# An antibody Fv against a Moorella plasmid stabilization protein

Our starting design is an antibody Fv set against the helices and strands of a plasmid stabilization system protein from Moorella thermoacetica.

Target: MNSDYKVVLSSQARKTLAKVDGNTRERLAGAIEGLRKYPPEGDIRALVGRPGQLRCRVGQWRIIFRQNRERCITEIGAILPRGEAYK

Starting design: VH: EVQLLESGGGLVQPGGSLRLSCAASGFTFSNYDMSWVRQAPGKGLEWVSAIRPDGDHTYYADSVKGRFTISRDNSKNTLYLQMNSLRAEDTAVYYCAKKFRISNYFDFWGQGTLVTVSS VL: DIQMTQSPSSLSASVGDRVTITCRASQSIDSELNWYQQKPGKAPKLLIYAASTLQSGVPSRFSGSGSGTDFTLTISSLQPEDFATYYCQQSLQDPWTFGQGTKVEIK

Co-folded model of the target and the binder:
């Protein structure tokens, strides 16, 4: 019944997951597992001015993502510290 | 260290059944997608089946749908493959493979168990 | 299903040679392409994921490139321990599929 989406990580997201400590990586990984669902699980908000893009809050981090329903893919565009400007 | 150990392979006649097991250690088994991947003698690799951490979501290659059943027992750190209605083309070494949690690749593999389907 | 075609099927090369193996997908897989090494009688071992990211512990002589449909694995200076069969694998959509393999023989 519940089809899980494939996760595809951007280069920025992969690099960020490689750099964070193990506890942070596990928290982010757990949150991303919830984003394999449709509708996605977690603390989700739409990004203002960015149609189709969503934000998942995980403590001091934000996961920027979108879901392609046709292909059942969750695309992780960025993993950013909360409060950080676009860098 | 991560270890995956397959067992249950053997010789079976066409139409027969076999159950493979994969004993896992060295990681929190209940957090990871698991898969079976097979390799026919002298041939390449073929993905067979996958199962989510919760055990409720299972996936199959078309070649095995309706005949094979993947399952897991997280309390015993064990992955299973029930193979029914076996055919000659199912002859292969069957590997247990661990998926990296959030990226789509197999980071650890067992040594495999040979299944031979022959009359 | 996404078909993966490797080239060549086999090759022979000397220690120190630069070796290039190609992999073509029947449709775009973005960068969801992995490379595995398999030695005789052994399970496959991950070398590269996401087309170009080297797995921890893999020697730097291995590198990967490409996106979309065309991908390349390069061994910059072949070593005796690199005798093996190499497989590409797409992981964008089910079923995950492998190339037929490229056997690398050391002269």
């Amino acid at each position: 019944m519940n089809s899980d989406y494939k996760v595809v990580l951007s280069s920025q997201a992969r690099k960020t997951l490689a750099k964070v400590d193990g506890n942070t990586r596990e928290r982010l990984a757990g949150a991303i597992e919830g984003l394999r669902k449709y509708p996605p699980e977690g603390d989700i908000r739409a990004l203002v001015g960015r149609p189709g893009q969503l934000r998942c809050r995980v403590g001091q981090w934000r996961i920027i993502f979108r879901q392609n329903r046709e292909r059942c893919i969750t695309e992780i565009g960025a993993i950013l510290p909360r409060g950080e400007a676009y860098k | 260290e991560v270890q995956l150990l397959e067992s249950g392979g053997g010789l079976v006649q066409p139409g027969g059944s076999l159950r493979l097991s994969c004993a896992a250690s060295g990681f929190t088994f209940s957090n990871y997608d698991m898969s079976w991947v097979r390799q026919a003698p002298g041939k390449g690799l073929e993905w067979v089946s996958a199962i989510r951490p919760d055990g409720d979501h299972t996936y199959y290659a078309d070649s095995v749908k309706g005949r094979f059943t993947i399952s897991r027992d997280n309390s015993k750190n064990t992955l299973y493959l029930q193979m029914n209605s076996l055919r000659a083309e199912d002859t292969a070494v069957y590997y247990c493979a661990k998926k990296f949690r959030i990226s789509n690749y197999f980071d650890f593999w067992g040594q495999g168990t040979l299944v031979t389907v022959s009359s | 299903d996404i078909q993966m075609t490797q080239s060549p099927s086999s090759l022979s090369a000397s220690v120190g040679d630069r070796v290039t193996i190609t992999c073509r997908a029947s449709q775009s897989i973005d960068s969801e392409l992995n490379w595995y090494q398999q030695k005789p009688g052994k399970a496959p071992k991950l070398l590269i994921y996401a087309a170009s990211t080297l797995q921890s512990g893999v020697p730097s002589r291995f590198s990967g490139s490409g996106s979309g449909t065309d991908f390349t694995l390069t061994i910059s200076s072949l070593q005796p321990e690199d005798f093996a069969t190499y497989y590409c694998q797409q992981s964008l959509q089910d079923p995950w599929t492998f190339g037929q393999g490229t056997k690398v023989e050391i002269k």

Numbering runs sequentially along each chain. Heavy-chain Arg52 forms salt bridges with target Asp4 and Glu33, while heavy-chain Ile102 rests against target Leu17, Ala29 and Ile32. The light chain meets target Lys6, Val8, Arg14 and Ile73. Every structure and outcome here is a computer prediction, with nothing measured at the bench.

## The rim of the interface

We begin with heavy-chain N104S and light-chain E32R, and the design is predicted to bind worse. Heavy-chain Asn104 starts out hydrogen-bonded to the backbone of target Val7, and light-chain Glu32 lies against target Val8. The variant has no reliable placement, so we cannot say which mutation matters.

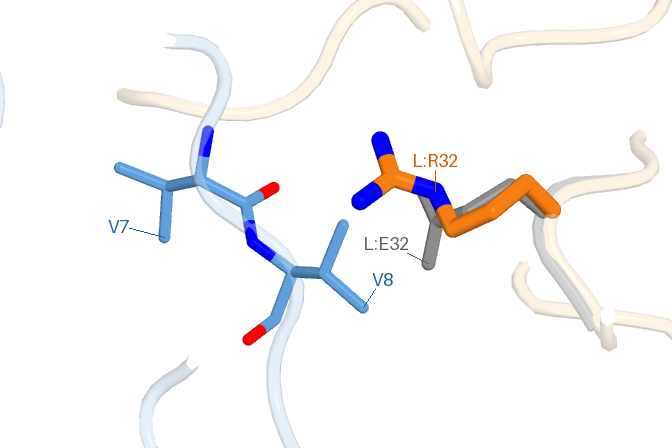
Light-chain E32R, overlaid on the earlier pose near target Val7 and Val8, with the old side chain gray, the new one orange and target residues blue. Only one of the repeated predictions is pictured each time, with dashes for its possible hydrogen bonds; the description keeps to bonds found in a majority of the models.

In step two, light-chain T53I and L92A lower predicted affinity. Light-chain Thr53 only grazes target Arg14, while light-chain Leu92 covers target Ile73. Alanine may be too short for that hydrophobic contact, but the pose is again uncertain.

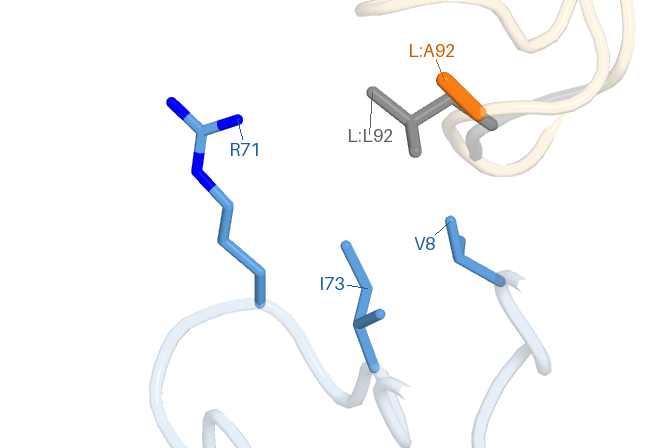
Light-chain L92A, overlaid on the earlier pose near target Val8, Arg71 and Ile73.

Step three pairs light-chain T53I with heavy-chain Y59L and is inferior by the score. The original side chains merely brush target Arg14 and Asp4, respectively. Such faint contacts do not explain why no dependable pose emerges.

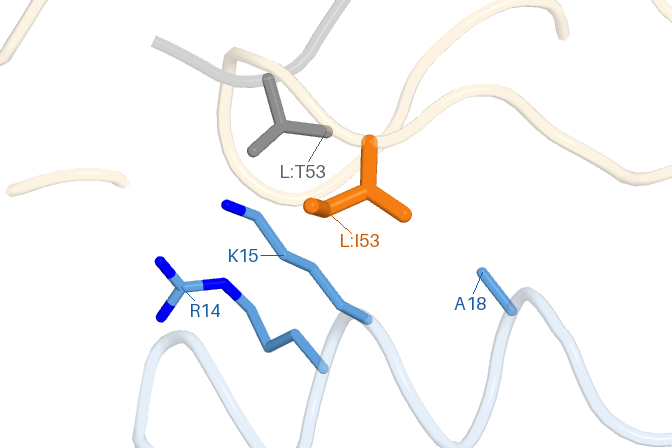
Light-chain T53I beside target Arg14, Lys15 and Ala18.

## The heavy-chain loops

Next comes heavy-chain I102V alone, which is expected to enhance affinity. This CDR-H3 residue gives up target Leu17 but keeps Ala29 and Ile32. Valine is one carbon smaller and perhaps fits the hydrophobic patch more comfortably. It joins the running best.

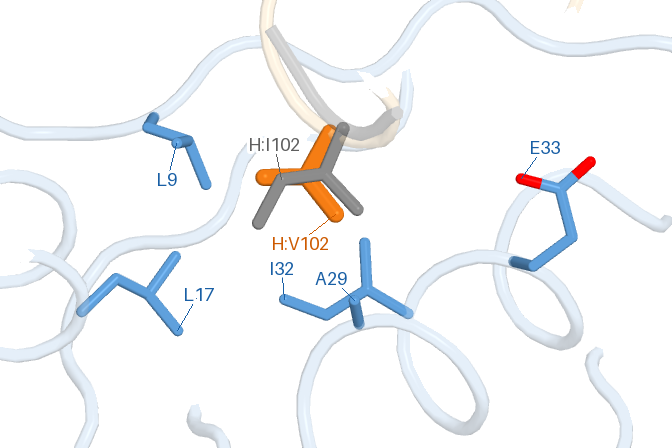
Heavy-chain I102V among target Leu9, Leu17, Ala29, Ile32 and Glu33.

With heavy-chain R52G and light-chain Y49F, the modelled interface deteriorates sharply, leaving no trustworthy pose. Glycine cannot supply the arginine's salt bridges to target Asp4 and Glu33. Light-chain Tyr49, in the framework, only skims target Arg14, so we suspect the glycine.

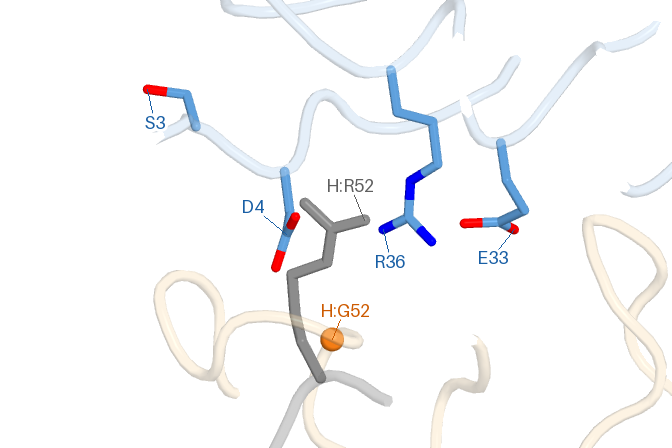
Heavy-chain R52G near target Ser3, Asp4, Glu33 and Arg36.

Step six tries heavy-chain R52E alone, and predicted affinity falls steeply. The pose is unresolved, but glutamate would face the acidic target Asp4 and Glu33. That repulsion plausibly outweighs any attraction to nearby target Arg36.

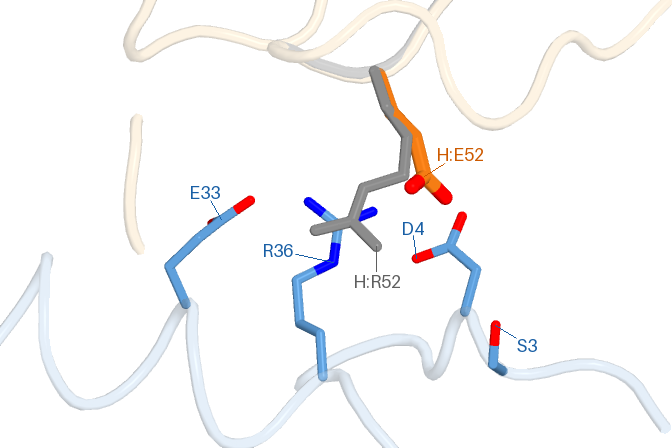
Heavy-chain R52E, overlaid on the earlier pose near target Ser3, Asp4, Glu33 and Arg36.

## The light chain along the strands

Light-chain D30S and D94N leave predicted affinity essentially unchanged. The serine loses a marginal touch on target Arg71, and the asparagine reduces a salt bridge with target Lys6 to a glancing contact. New heavy-chain contacts with target Asn2 and Ser3 may compensate. The running best stands.

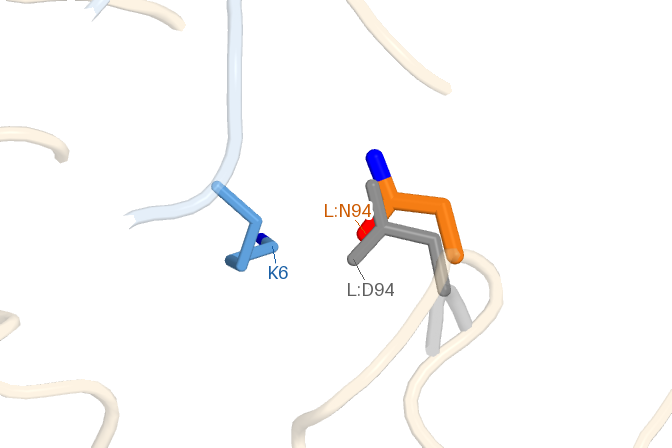
Light-chain D94N beside target Lys6.

Step eight, light-chain D30W with Q93Y, is predicted to bind better. Where aspartate hardly reached the target, tryptophan spreads its broad ring over target Val8, Ile73 and Glu75. The tyrosine hydrogen-bonds to target Arg71, whereas glutamine had no lasting partner. Either could help, and both are carried forward.

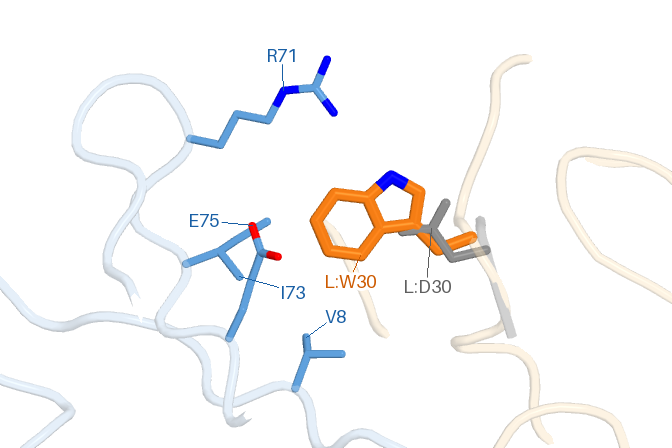
Light-chain D30W against target Val8, Arg71, Ile73 and Glu75.

Now we make light-chain S91Y and L92V in CDR-L3, and the result is far inferior by the score. The tyrosine, like serine, only brushes target Lys6, and valine loses leucine's light touch on target Val8 and Ile73. Light-chain Trp30 also leaves target Val8, and heavy-chain Asn104 stops leaning on target Lys6, suggesting disturbed packing nearby.

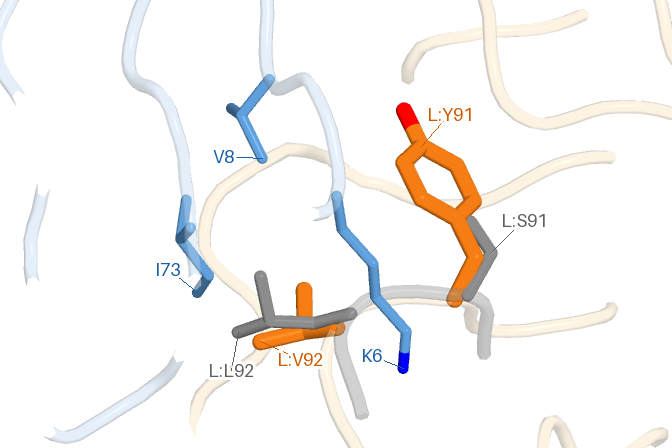
Light-chain L92V and S91Y near target Lys6, Val8 and Ile73.

## Around target Arg14 and Asp4

Predicted affinity rises with light-chain T53E and D94N. In CDR-L2, glutamate turns threonine's faint contact with target Arg14 into close packing and a salt bridge. The asparagine trades a salt bridge for a hydrogen bond to target Lys6. Since D94N appeared in a neutral pair earlier, the glutamate seems the likelier contributor, though it is not isolated. Both enter the running best.

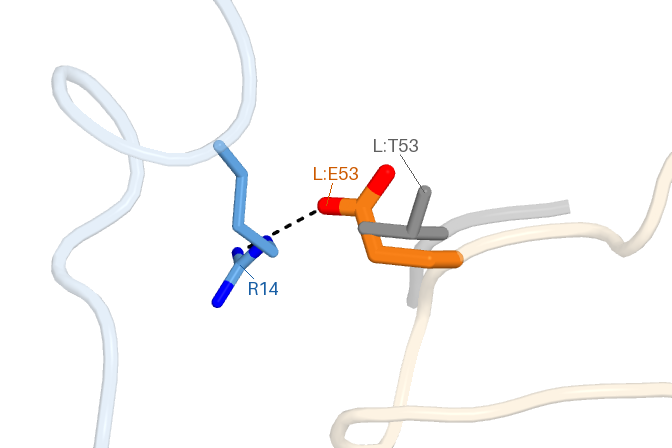
Light-chain T53E beside target Arg14.

Step eleven combines heavy-chain R52K with light-chain E53Y and is predicted to bind much worse. Lysine keeps the salt bridge to target Asp4 but loses arginine's packing against target Asp4 and Arg36. Tyrosine gives up the salt bridge to target Arg14, still lies against it, and hydrogen-bonds to target Ser11. This step alone cannot separate their effects.

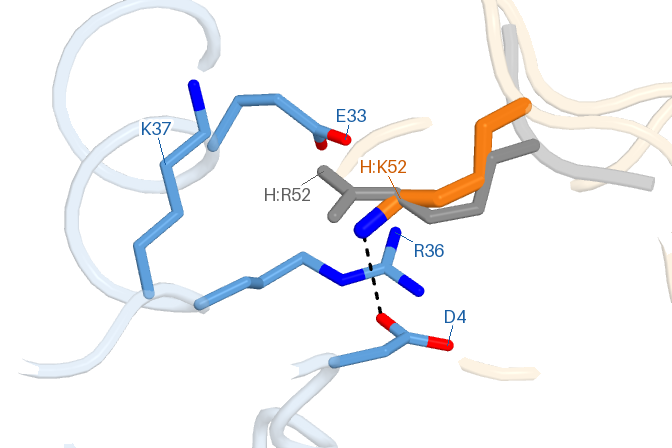
Heavy-chain R52K near target Asp4, Glu33, Arg36 and Lys37.

Heavy-chain R52L, by itself, is expected to reduce affinity. Leucine retains contact with target Asp4 and Arg36 and removes the like-charge pairing with the latter, but it cannot form the salt bridge. Heavy-chain His57 also slips off target Asp4. Packing alone appears insufficient here.

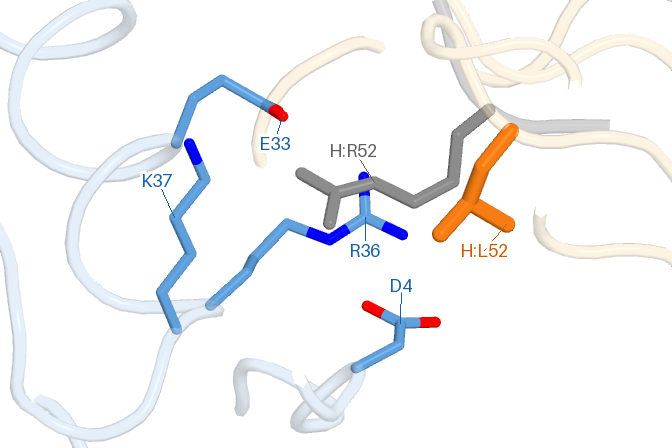
Heavy-chain R52L near target Asp4, Glu33, Arg36 and Lys37.

## The hydrophobic patches

When we introduce heavy-chain V102G and light-chain W30L, the modelled interface deteriorates severely. Valine's packing against target Leu9, Ala29 and Ile32 dwindles to glancing contacts with glycine. Leucine abandons the tryptophan's patch and only grazes target Arg71. The pose shifts, perhaps because both footholds shrink together.

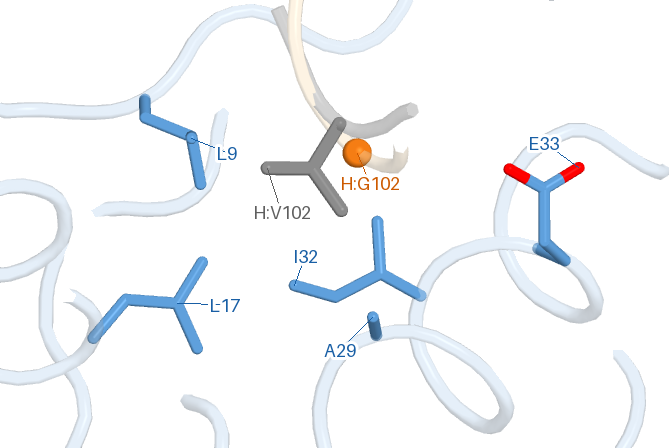
Heavy-chain V102G among target Leu9, Leu17, Ala29, Ile32 and Glu33.

Step fourteen, light-chain W30S with E53T, is predicted to bind worse. Serine holds none of the tryptophan's contacts with target Val8, Ile73 and Glu75, and threonine forfeits the salt bridge to target Arg14. Both side chains look too short, though their shares of the loss are unknown.

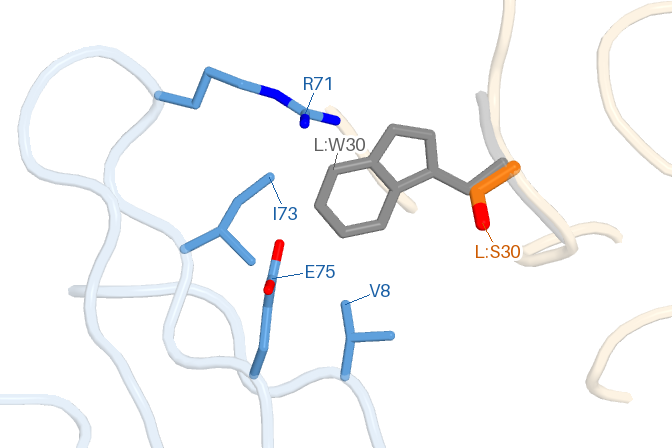
Light-chain W30S near target Val8, Arg71, Ile73 and Glu75.

## The charged surfaces

Heavy-chain N31K makes no real difference to predicted affinity and is not kept. Asparagine has no steady partner, while lysine reaches from CDR-H1 to form a salt bridge with target Glu26. Meanwhile, heavy-chain Tyr59 loses its hydrogen bond to target Asp4, which may offset the gain.

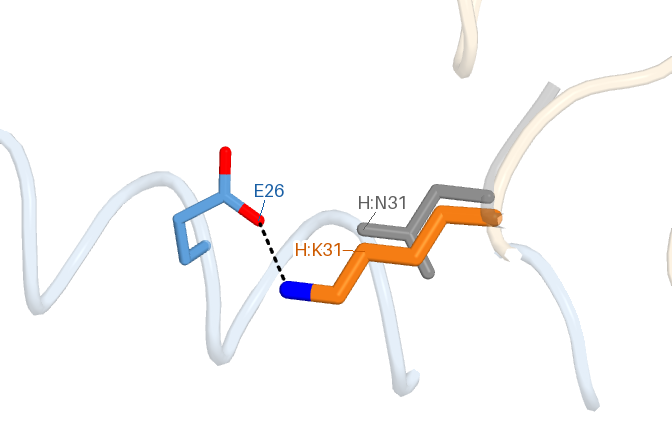
Heavy-chain N31K beside target Glu26.

Step sixteen is heavy-chain R52K on its own, and predicted affinity drops a long way. Lysine still packs and pairs with target Asp4, but it loses the packing against target Arg36 while remaining near its positive charge. Heavy-chain His57 again leaves target Asp4. Arginine's flat guanidinium group probably offers a fit that charge alone cannot, and this mutation could account for step eleven.

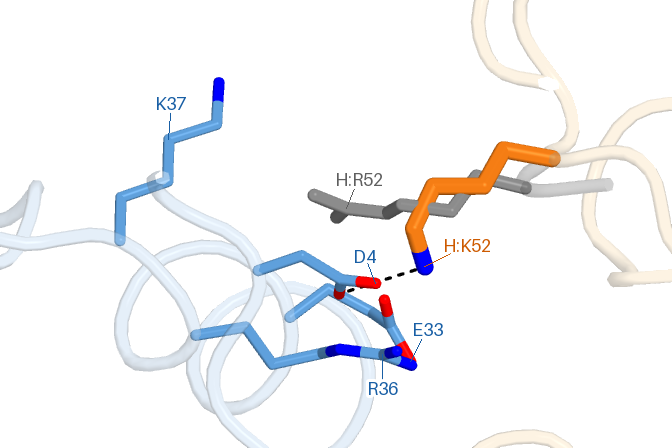
Heavy-chain R52K near target Asp4, Glu33, Arg36 and Lys37.

With heavy-chain Y59W and light-chain E53Y, the modelled interface improves. Tryptophan rests on target Asp4 without the old tyrosine's hydrogen bond. Light-chain Tyr53 again lies against target Arg14 and hydrogen-bonds to target Ser11. Although the glutamate's salt bridge is gone, target Arg14 gains one with light-chain Glu32, plus a hydrogen bond from heavy-chain Ser103. That network may help, but neither mutation is tested alone. Both are kept.

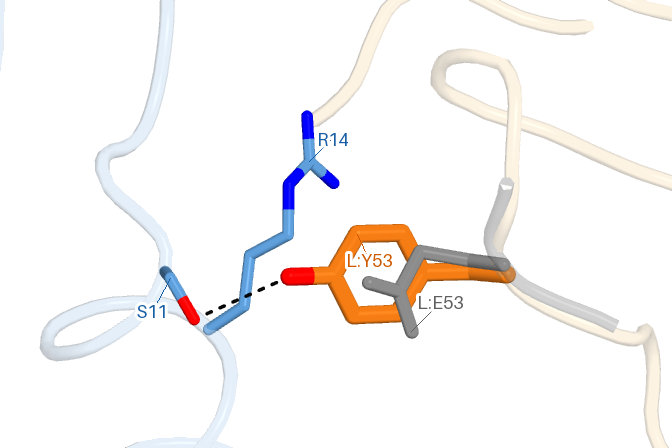
Light-chain E53Y beside target Ser11 and Arg14.

## What this target wants

That last design is the overall best, with a confidently modelled interface and a predicted affinity far above the start. It carries heavy-chain Y59W and I102V, and light-chain D30W, T53Y, Q93Y and D94N.

Final design: VH: EVQLLESGGGLVQPGGSLRLSCAASGFTFSNYDMSWVRQAPGKGLEWVSAIRPDGDHTWYADSVKGRFTISRDNSKNTLYLQMNSLRAEDTAVYYCAKKFRVSNYFDFWGQGTLVTVSS VL: DIQMTQSPSSLSASVGDRVTITCRASQSIWSELNWYQQKPGKAPKLLIYAASYLQSGVPSRFSGSGSGTDFTLTISSLQPEDFATYYCQQSLYNPWTFGQGTKVEIK

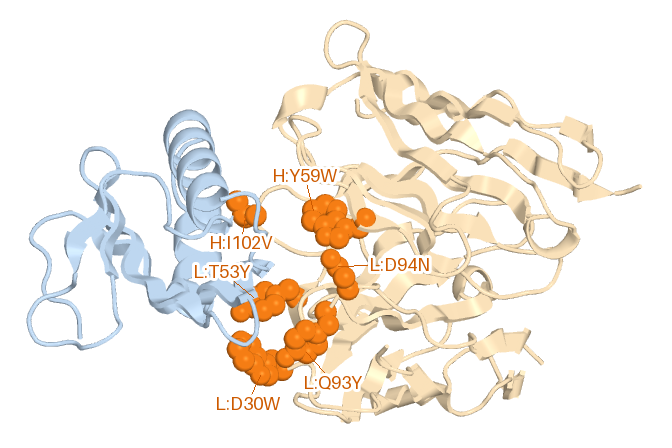
The final complex, with the target pale blue, the binder pale orange and side chains that differ from the start as orange spheres.

The predictions favor arginine at heavy-chain 52, facing target Asp4, and a compact hydrophobic valine at heavy-chain 102, against target Ala29 and Ile32. These preferences have the support of single mutations.

From paired mutations, they favor tryptophan at light-chain 30 over target Val8 and Ile73, with leucine at light-chain 92 and tyrosine at 93. Light-chain 53 appears to need a side chain that reaches target Arg14 and offers a polar group, such as tyrosine or glutamate. Tryptophan suits heavy-chain 59, and a neutral hydrogen-bonding partner at light-chain 94 seems enough for target Lys6.

The modelled results argue most clearly against replacing heavy-chain Arg52, even with lysine. They also discourage stripping heavy-chain 102 to glycine, shrinking light-chain 30 or 92, enlarging light-chain 91, and changing heavy-chain Asn104 and light-chain Glu32 together.